Fitting a nanobody to an archaeal DUF424 protein

An isoleucine ends the chain of the target, a DUF424 domain-containing protein from Archaea, and its branched, oily side chain belongs to the site explored here with a nanobody. All structures and binding changes below were predicted by computer, and none was observed experimentally.

Target sequence: MVLIKIHKAYREIVAVCDPELIGKKFEEGKRQLEVNEQFFKGKEMDEEEAIELLKEKFVDDACFNFVGENAVKVGIKAGLIDEKEGIMKIQGIPYALYLI

Starting nanobody: EVQLVESGGGLVQPGGSLRLSCAASGVTSSDYAMGWFRQAPGKGREFVATHSTIGGSVRTNYADSVKGRFTISRDNAGNSVYLQMNSLRAEDTAVYYCLFQGPSDGGGNIINDYWGQGTQVTVSS

Backbone model:
Amino acid sequence: MVLIKIHKAYREIVAVCDPELIGKKFEEGKRQLEVNEQFFKGKEMDEEEAIELLKEKFVDDACFNFVGENAVKVGIKAGLIDEKEGIMKIQGIPYALYLI
Amino acid sequence: EVQLVESGGGLVQPGGSLRLSCAASGVTSSDYAMGWFRQAPGKGREFVATHSTIGGSVRTNYADSVKGRFTISRDNAGNSVYLQMNSLRAEDTAVYYCLFQGPSDGGGNIINDYWGQGTQVTVSS
């Protein structure tokens, strides 16, 4: 299960996170990761539902922000994250971005 | 907060070259995209090129209309992006805007778009 929230900006920004991470903050040196509730708390979806939505949004030229193991797994399966080079970690939490 | 300073625009004849520069300050992550959009008079803002680095992995993308003529690059030592524009045509005339897309200092990993003020490129005989 993941949470997905879609934001309207110049392009859509799709926030994807593991539900248990909502509201947590992680820091490591200069890097920080805050799973901001207003940005990440969206609709709960299972893996298959999430993958289909992400593929649709990718075709629509959206940007993506993934936080957590399940979120990153869904992003990999949707073809948005390179498993070998696209995943970053902070305090053991994986996260990934797909930018313009 | 990210701030962008653009330079390098100007007047050039068809077939000529220009190099645009965009320096970003206030950058707190090594993971971001920078790039260029352009807007001709009376038209919408059009994608030109982007350079992104995510977890050390580099991607570049180009609009079909500039592929082979424009090259985007990034200064490894600084947070600057460059657009080398060769074989310029009249239809390349536009205001070119630098874009920075990435995490901000105050937003955790919230993705934000930051735009420069634009630099005019005019291709005219």

Numbering runs sequentially along each chain, without an antibody scheme. Every substitution was in one of the binder's three binding loops, CDR1 to CDR3. Each variant was built on the best design so far and compared with it, and only improvements were carried forward.

The first variant combined p.Arg59Trp in CDR2 with p.Asn109Val in CDR3. The starting nanobody could not be placed reliably on the target, so neither old residue had known partners. With these substitutions, predicted association seemed to deteriorate. Placement remained uncertain, leaving no contacts to explain why.

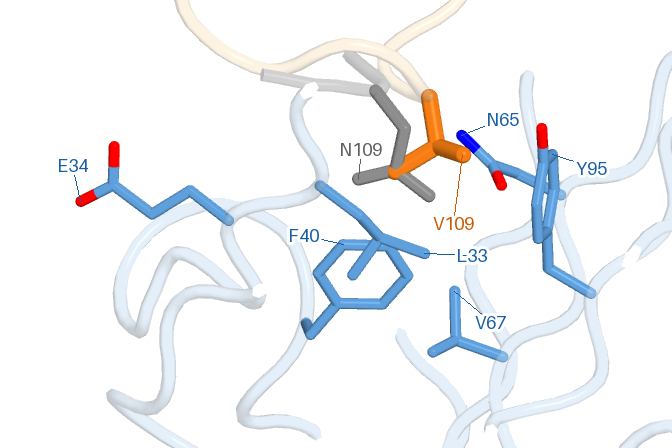
The p.Asn109Val substitution near target Leu33, Asn65 and Val67, with the old side chain gray, the new one orange and target residues blue. In every panel, a dashed line is a polar contact in that particular model; only those that persist from model to model count as bonds in the text.

Next came p.Ser29Phe in CDR1 and p.Gly55Pro in CDR2, again with no earlier contacts to consult. For this variant, modelled binding strength grew greatly, and both were kept. The nanobody now had a definite position, with Pro55 grazing target Glu85 and Gly86 and Phe29 lacking a steady partner. Proline restricts the backbone and may have steadied CDR2, although the two effects were not separated.

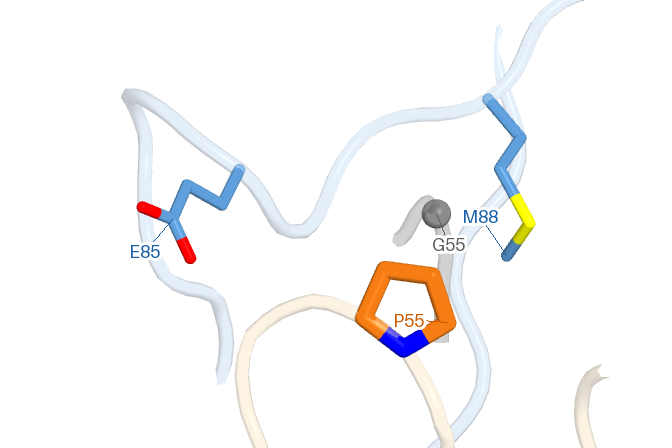
The p.Gly55Pro substitution beside target Glu85 and Met88.

Another variant paired p.Arg59Ser with p.Asn109Tyr. Arg59 had rested against target Tyr98 and hydrogen-bonded to the backbone of target Leu99 and Ile100. Asn109 had nestled against target Leu33, Val67 and Tyr95, with backbone-mediated hydrogen bonds to Gln32, Glu34 and Asn65. When the pair went in, predicted affinity fell steeply. No reliable placement remained, perhaps because serine lacked arginine's reach or tyrosine crowded its neighbors.

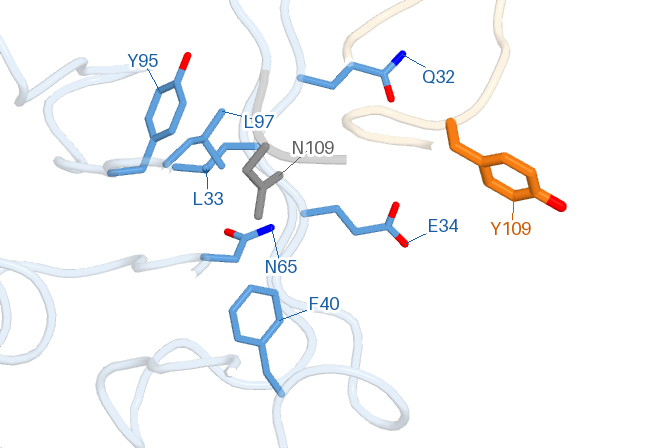
The p.Asn109Tyr substitution, overlaid on the earlier pose, near target Gln32, Leu33 and Tyr95.

The substitutions p.Ile54Tyr, p.Gly107Ala and p.Asn109Pro came together. Ile54 had touched target Leu97 and Leu99, while Gly107 and Asn109 had paired backbones with target Gln32. With this trio, computed association seemed to deteriorate badly, and the complex became uncertain. Proline cannot donate a backbone hydrogen bond, which is one possible cause, and tyrosine's bulk is another.

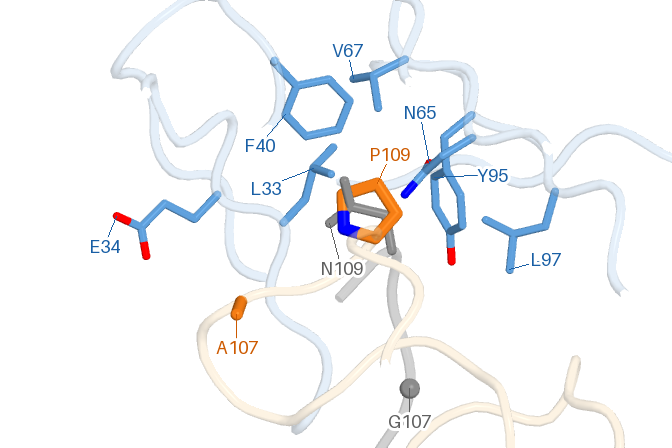
The p.Asn109Pro and p.Gly107Ala substitutions near target Leu33, Glu34 and Asn65.

Then p.Gly107Ser alone replaced the glycine bonded to target Gln32. For this variant, predicted binding strength shrank sharply. Ser107 had no lasting partner, binder Asn109 lost its bond to target Gln32, and binder Leu99 left target Tyr10. Binder Ile110 and Ile111 found new neighbors, suggesting that the loop had shifted unfavorably in this setting.

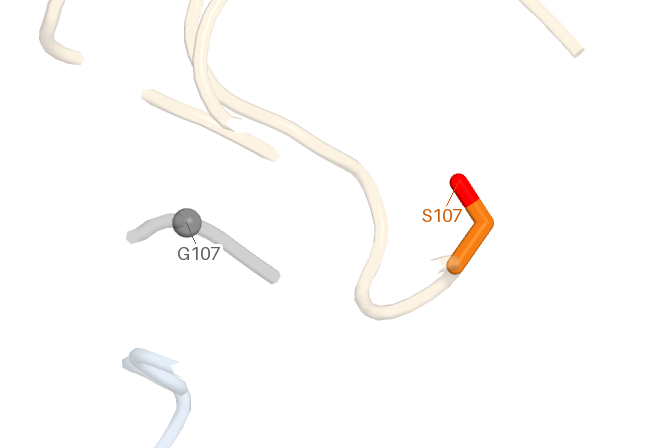
The p.Gly107Ser substitution, with the old binder overlaid on the new pose and no target residue near enough to draw.

The single substitution p.Asn109Trp replaced the asparagine lying against target Leu33, Val67 and Tyr95. When it entered the binder, expected affinity fell a long way, and no trustworthy arrangement emerged. The double ring was probably a poor substitute for a small amide that hydrogen-bonded to the target's backbone.

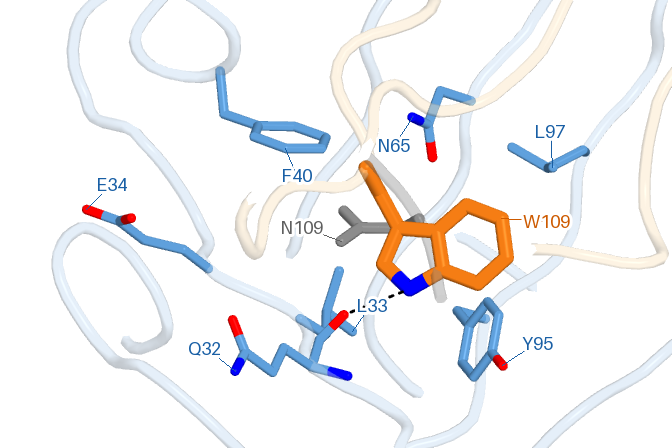
The p.Asn109Trp substitution among target Leu33, Phe40 and Tyr95.

In the next variant, p.Gly108Ile accompanied p.Asn109Glu. Beside the well-connected asparagine, Gly108 had only brushed target Gln32, Ile90, Tyr95 and Leu97. With both changes, modelled association seemed to worsen severely. Ile108 bonded to the backbone of target Gln32 and met Leu33 and Tyr95. Glu109 touched target Leu33 and Phe40 but lacked the bonds to Gln32 and Glu34. Slipped backbone pairing, or a charge among oily groups, may have been responsible.

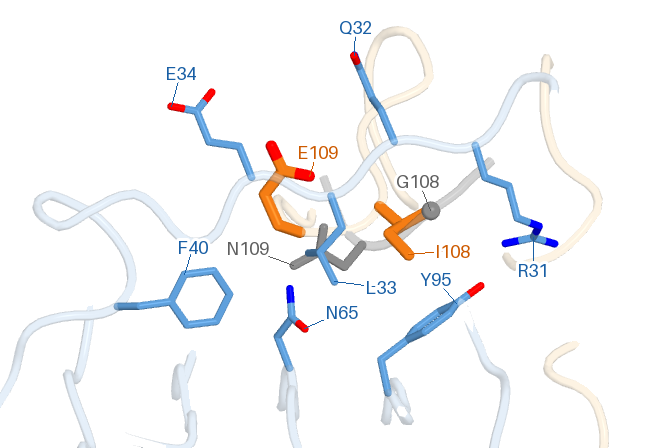
The p.Asn109Glu and p.Gly108Ile substitutions near target Gln32, Leu33 and Phe40.

A further set comprised p.Gln101Phe, p.Gly107Asn and p.Ile110Tyr. Gln101 had hydrogen-bonded to target Tyr10 and the Ile100 backbone, Gly107 had bonded to target Gln32, and Ile110 had leaned on target Glu34. For this variant, predicted binding strength dropped heavily, and its position was unresolved. Phenylalanine cannot reproduce glutamine's side-chain hydrogen bonds, which plausibly contributed.

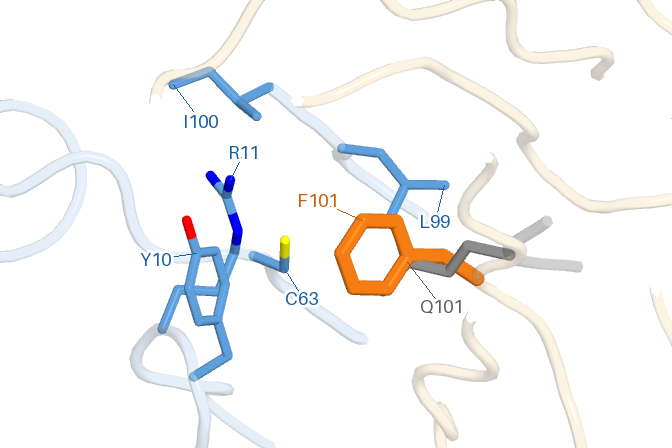
The p.Gln101Phe substitution near target Tyr10, Leu99 and Ile100.

Next were p.Gly56Phe, p.Arg59Ser and p.Gly106Ser. Gly56 had skimmed target Asp82, Glu85 and Gly86, Arg59 had held the target's tail, and Gly106 had grazed target Lys30 and Arg31. When these went in, computed affinity fell drastically, with no dependable placement. Losing the arginine or the glycines' flexibility could each have mattered.

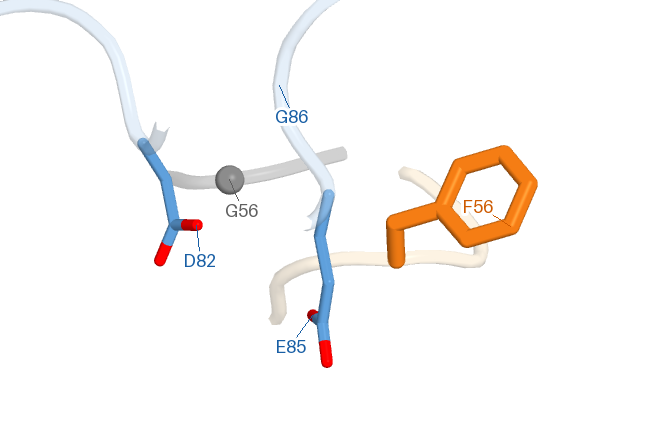
The p.Gly56Phe substitution, overlaid on the earlier pose, beside target Asp82, Glu85 and Gly86.

On its own, p.Asn109Thr exchanged the amide that reached the backbone of target Glu34 for a hydroxyl. With threonine, predicted association seemed to deteriorate greatly, and the nanobody had no clear seat. Being small and polar was apparently insufficient, so asparagine's particular reach and shape probably counted.

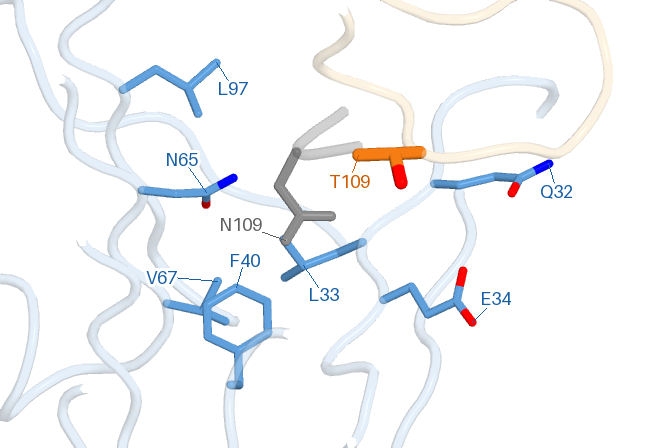
The p.Asn109Thr substitution, overlaid on the earlier pose, near target Gln32, Glu34 and Asn65.

The pair p.Arg59Leu and p.Gln101Tyr replaced side chains that both hydrogen-bonded to the backbone of the target's tail. For this variant, modelled binding strength shrank dramatically, and the complex could not be defined. Leucine has no polar tip and tyrosine carries its hydroxyl on a rigid ring, so those bonds were probably hard to preserve.

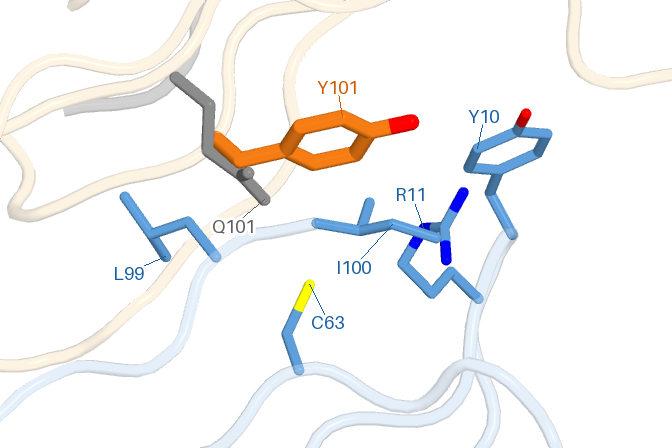
The p.Gln101Tyr substitution near target Tyr10, Cys63 and Ile100.

Then p.Ile54Val shortened the side chain lying against target Leu97 and Leu99. When valine went in, predicted affinity rose, making this the best design so far. Val54 touched only target Leu99. The contacts did not explain the gain, though a smaller branched residue may have let CDR2 settle more comfortably.

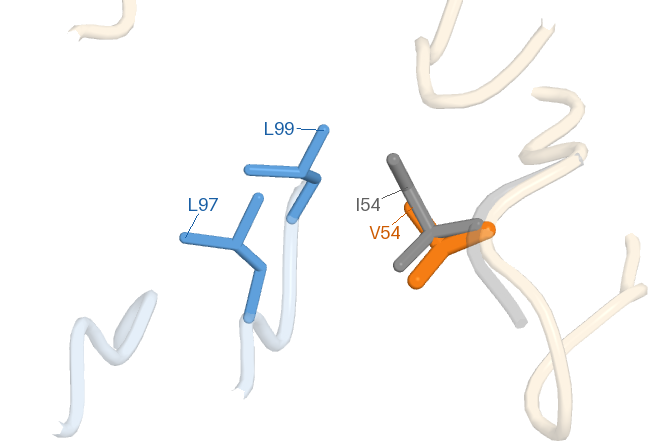
The p.Ile54Val substitution beside target Leu97 and Leu99.

Onto that design went p.Tyr32Asn, p.Asp105Glu and p.Gly107Ser. Tyr32 had brushed target Leu99, Asp105 had lacked a steady partner, and Gly107 had bonded to target Gln32. With the trio, computed association seemed to improve greatly, and all were kept. Asn32 and Ser107 made only light contact, but Glu105 reached target Lys30, as did binder Phe29. Binder Asp31 gained a salt bridge to target Arg31 and contact with Met88, while binder Asn109 released target Leu33, Glu34 and Asn65. Acidic residues meeting a basic patch may have repaid that loss. The serine that had been costly alone was at least tolerated in this company.

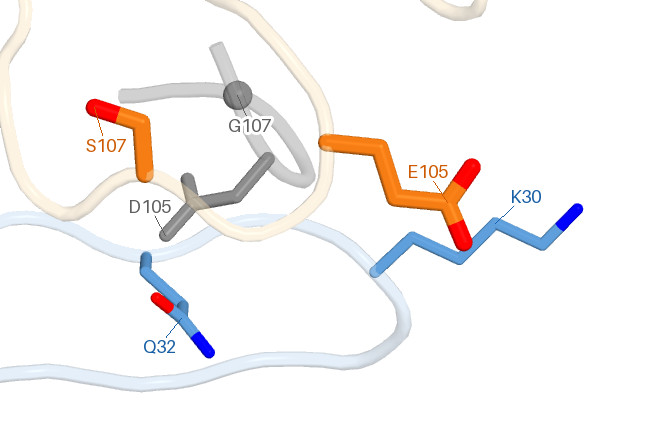
The p.Gly107Ser and p.Asp105Glu substitutions near target Lys30 and Gln32, with the old binder overlaid on the new pose.

The following variant carried p.Pro103Ala, p.Glu105Ile and p.Gly106Lys. Pro103 had rested on target Leu97 and Glu105 on target Lys30, while Gly106 had skimmed target Gln32. For this combination, predicted binding strength shrank severely. Ala103 and Lys106 found no steady partners, Ile105 only grazed target Gln32, and binder Leu99 and Gln101 lost their holds on target Tyr10. A less rigid, more positive loop may have fitted poorly beside the basic patch.

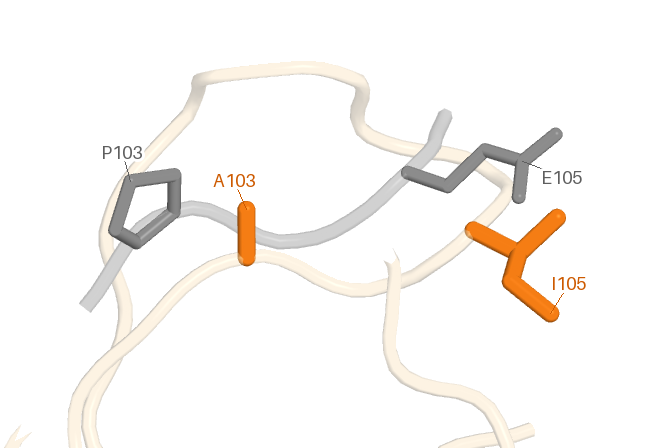
The p.Glu105Ile and p.Pro103Ala substitutions, with the old binder overlaid on the new pose and no target residue near enough to draw.

Next came p.Gly56Lys, p.Glu105Gln and p.Ser107Phe. Gly56 had brushed target Asp82 and Glu85, Glu105 had met target Lys30, and Ser107 had grazed target Gln32. When they were introduced, expected affinity fell sharply. Lys56 reached target Glu85 and Phe107 met target Glu34, but Gln105 and Phe29 both lost target Lys30, and binder Gly108 switched backbone partners from target Glu34 to Gln32. The new contacts apparently could not compensate.

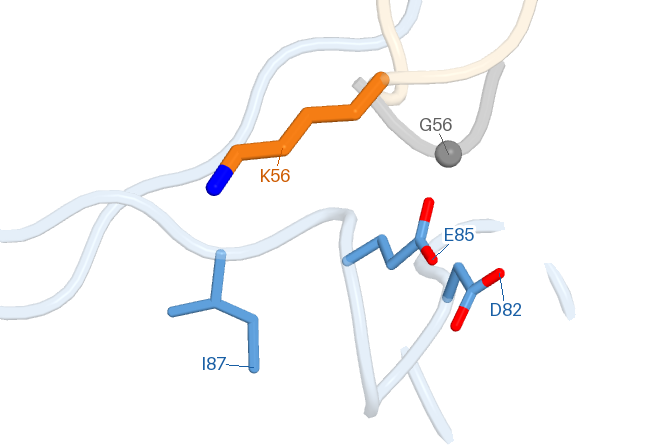
The p.Gly56Lys substitution near target Asp82, Glu85 and Ile87.

The reversions p.Phe29Ser and p.Ser107Gly removed a ring lying against target Lys30 and Arg31 and a serine just touching target Gln32. With both, modelled association seemed to deteriorate. Gly107 and Asn109 paired with the backbone of target Gln32 again, but Ser29 had no steady partner, and binder Asp31 and Glu105 left the basic patch. That patch was seemingly worth more than the restored bonds.

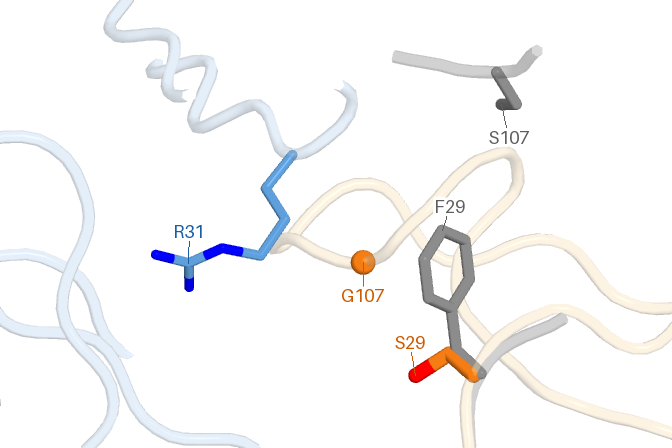
The p.Ser107Gly and p.Phe29Ser substitutions with target Arg31, the old binder overlaid on the new pose.

In CDR2, p.Val54Ile and p.Pro55Gly also restored starting residues. Val54 by then touched target Leu97 and Leu99, and Pro55 grazed target Glu85 and Gly86. For this variant, predicted binding strength plunged, and a reliable placement was lost. This fitted the idea that proline organized the loop, although isoleucine may have shared the blame.

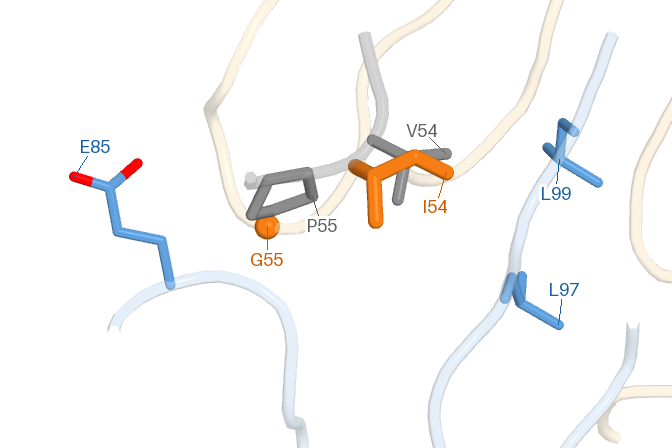
The p.Val54Ile and p.Pro55Gly substitutions near target Glu85, Leu97 and Leu99.

The best design overall carried p.Ser29Phe, p.Tyr32Asn, p.Ile54Val, p.Gly55Pro, p.Asp105Glu and p.Gly107Ser. It was predicted to bind far better than the start, with a confidently modelled interface.

Final nanobody: EVQLVESGGGLVQPGGSLRLSCAASGVTFSDNAMGWFRQAPGKGREFVATHSTVPGSVRTNYADSVKGRFTISRDNAGNSVYLQMNSLRAEDTAVYYCLFQGPSEGSGNIINDYWGQGTQVTVSS

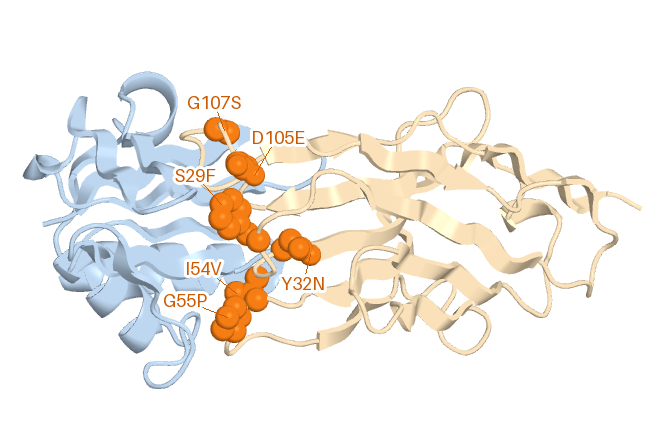
The final complex, with the target pale blue, the binder pale orange and side chains that differ from the start as orange spheres.

The predictions favored a binder that surrounded target Tyr10 and the tail ending in Ile100. Binder Phe37, Phe47, Leu99 and Trp115 supplied aromatic and oily surfaces, while polar Thr50, Arg59, Gln101 and Asp113 supplied hydrogen bonds. Nonpolar binder Val54, Pro103, Ile110 and Ile111 covered target Leu97, with valine preferred to isoleucine at 54 and a proline beside it at 55. Toward target Lys30 and Arg31, the favored binder presented an aromatic ring at 29 and acidic side chains at 31 and 105.

The predictions argued against replacing binder Asn109, whether with tryptophan or threonine alone or in any combination tried. They also disfavored every combination that removed binder Arg59, Gln101 or Glu105, or enlarged Gly56 or Gly106, though none of those changes was tested alone. Serine at 107 was favored only alongside Asn32 and Glu105, so those residues are best carried forward as a set.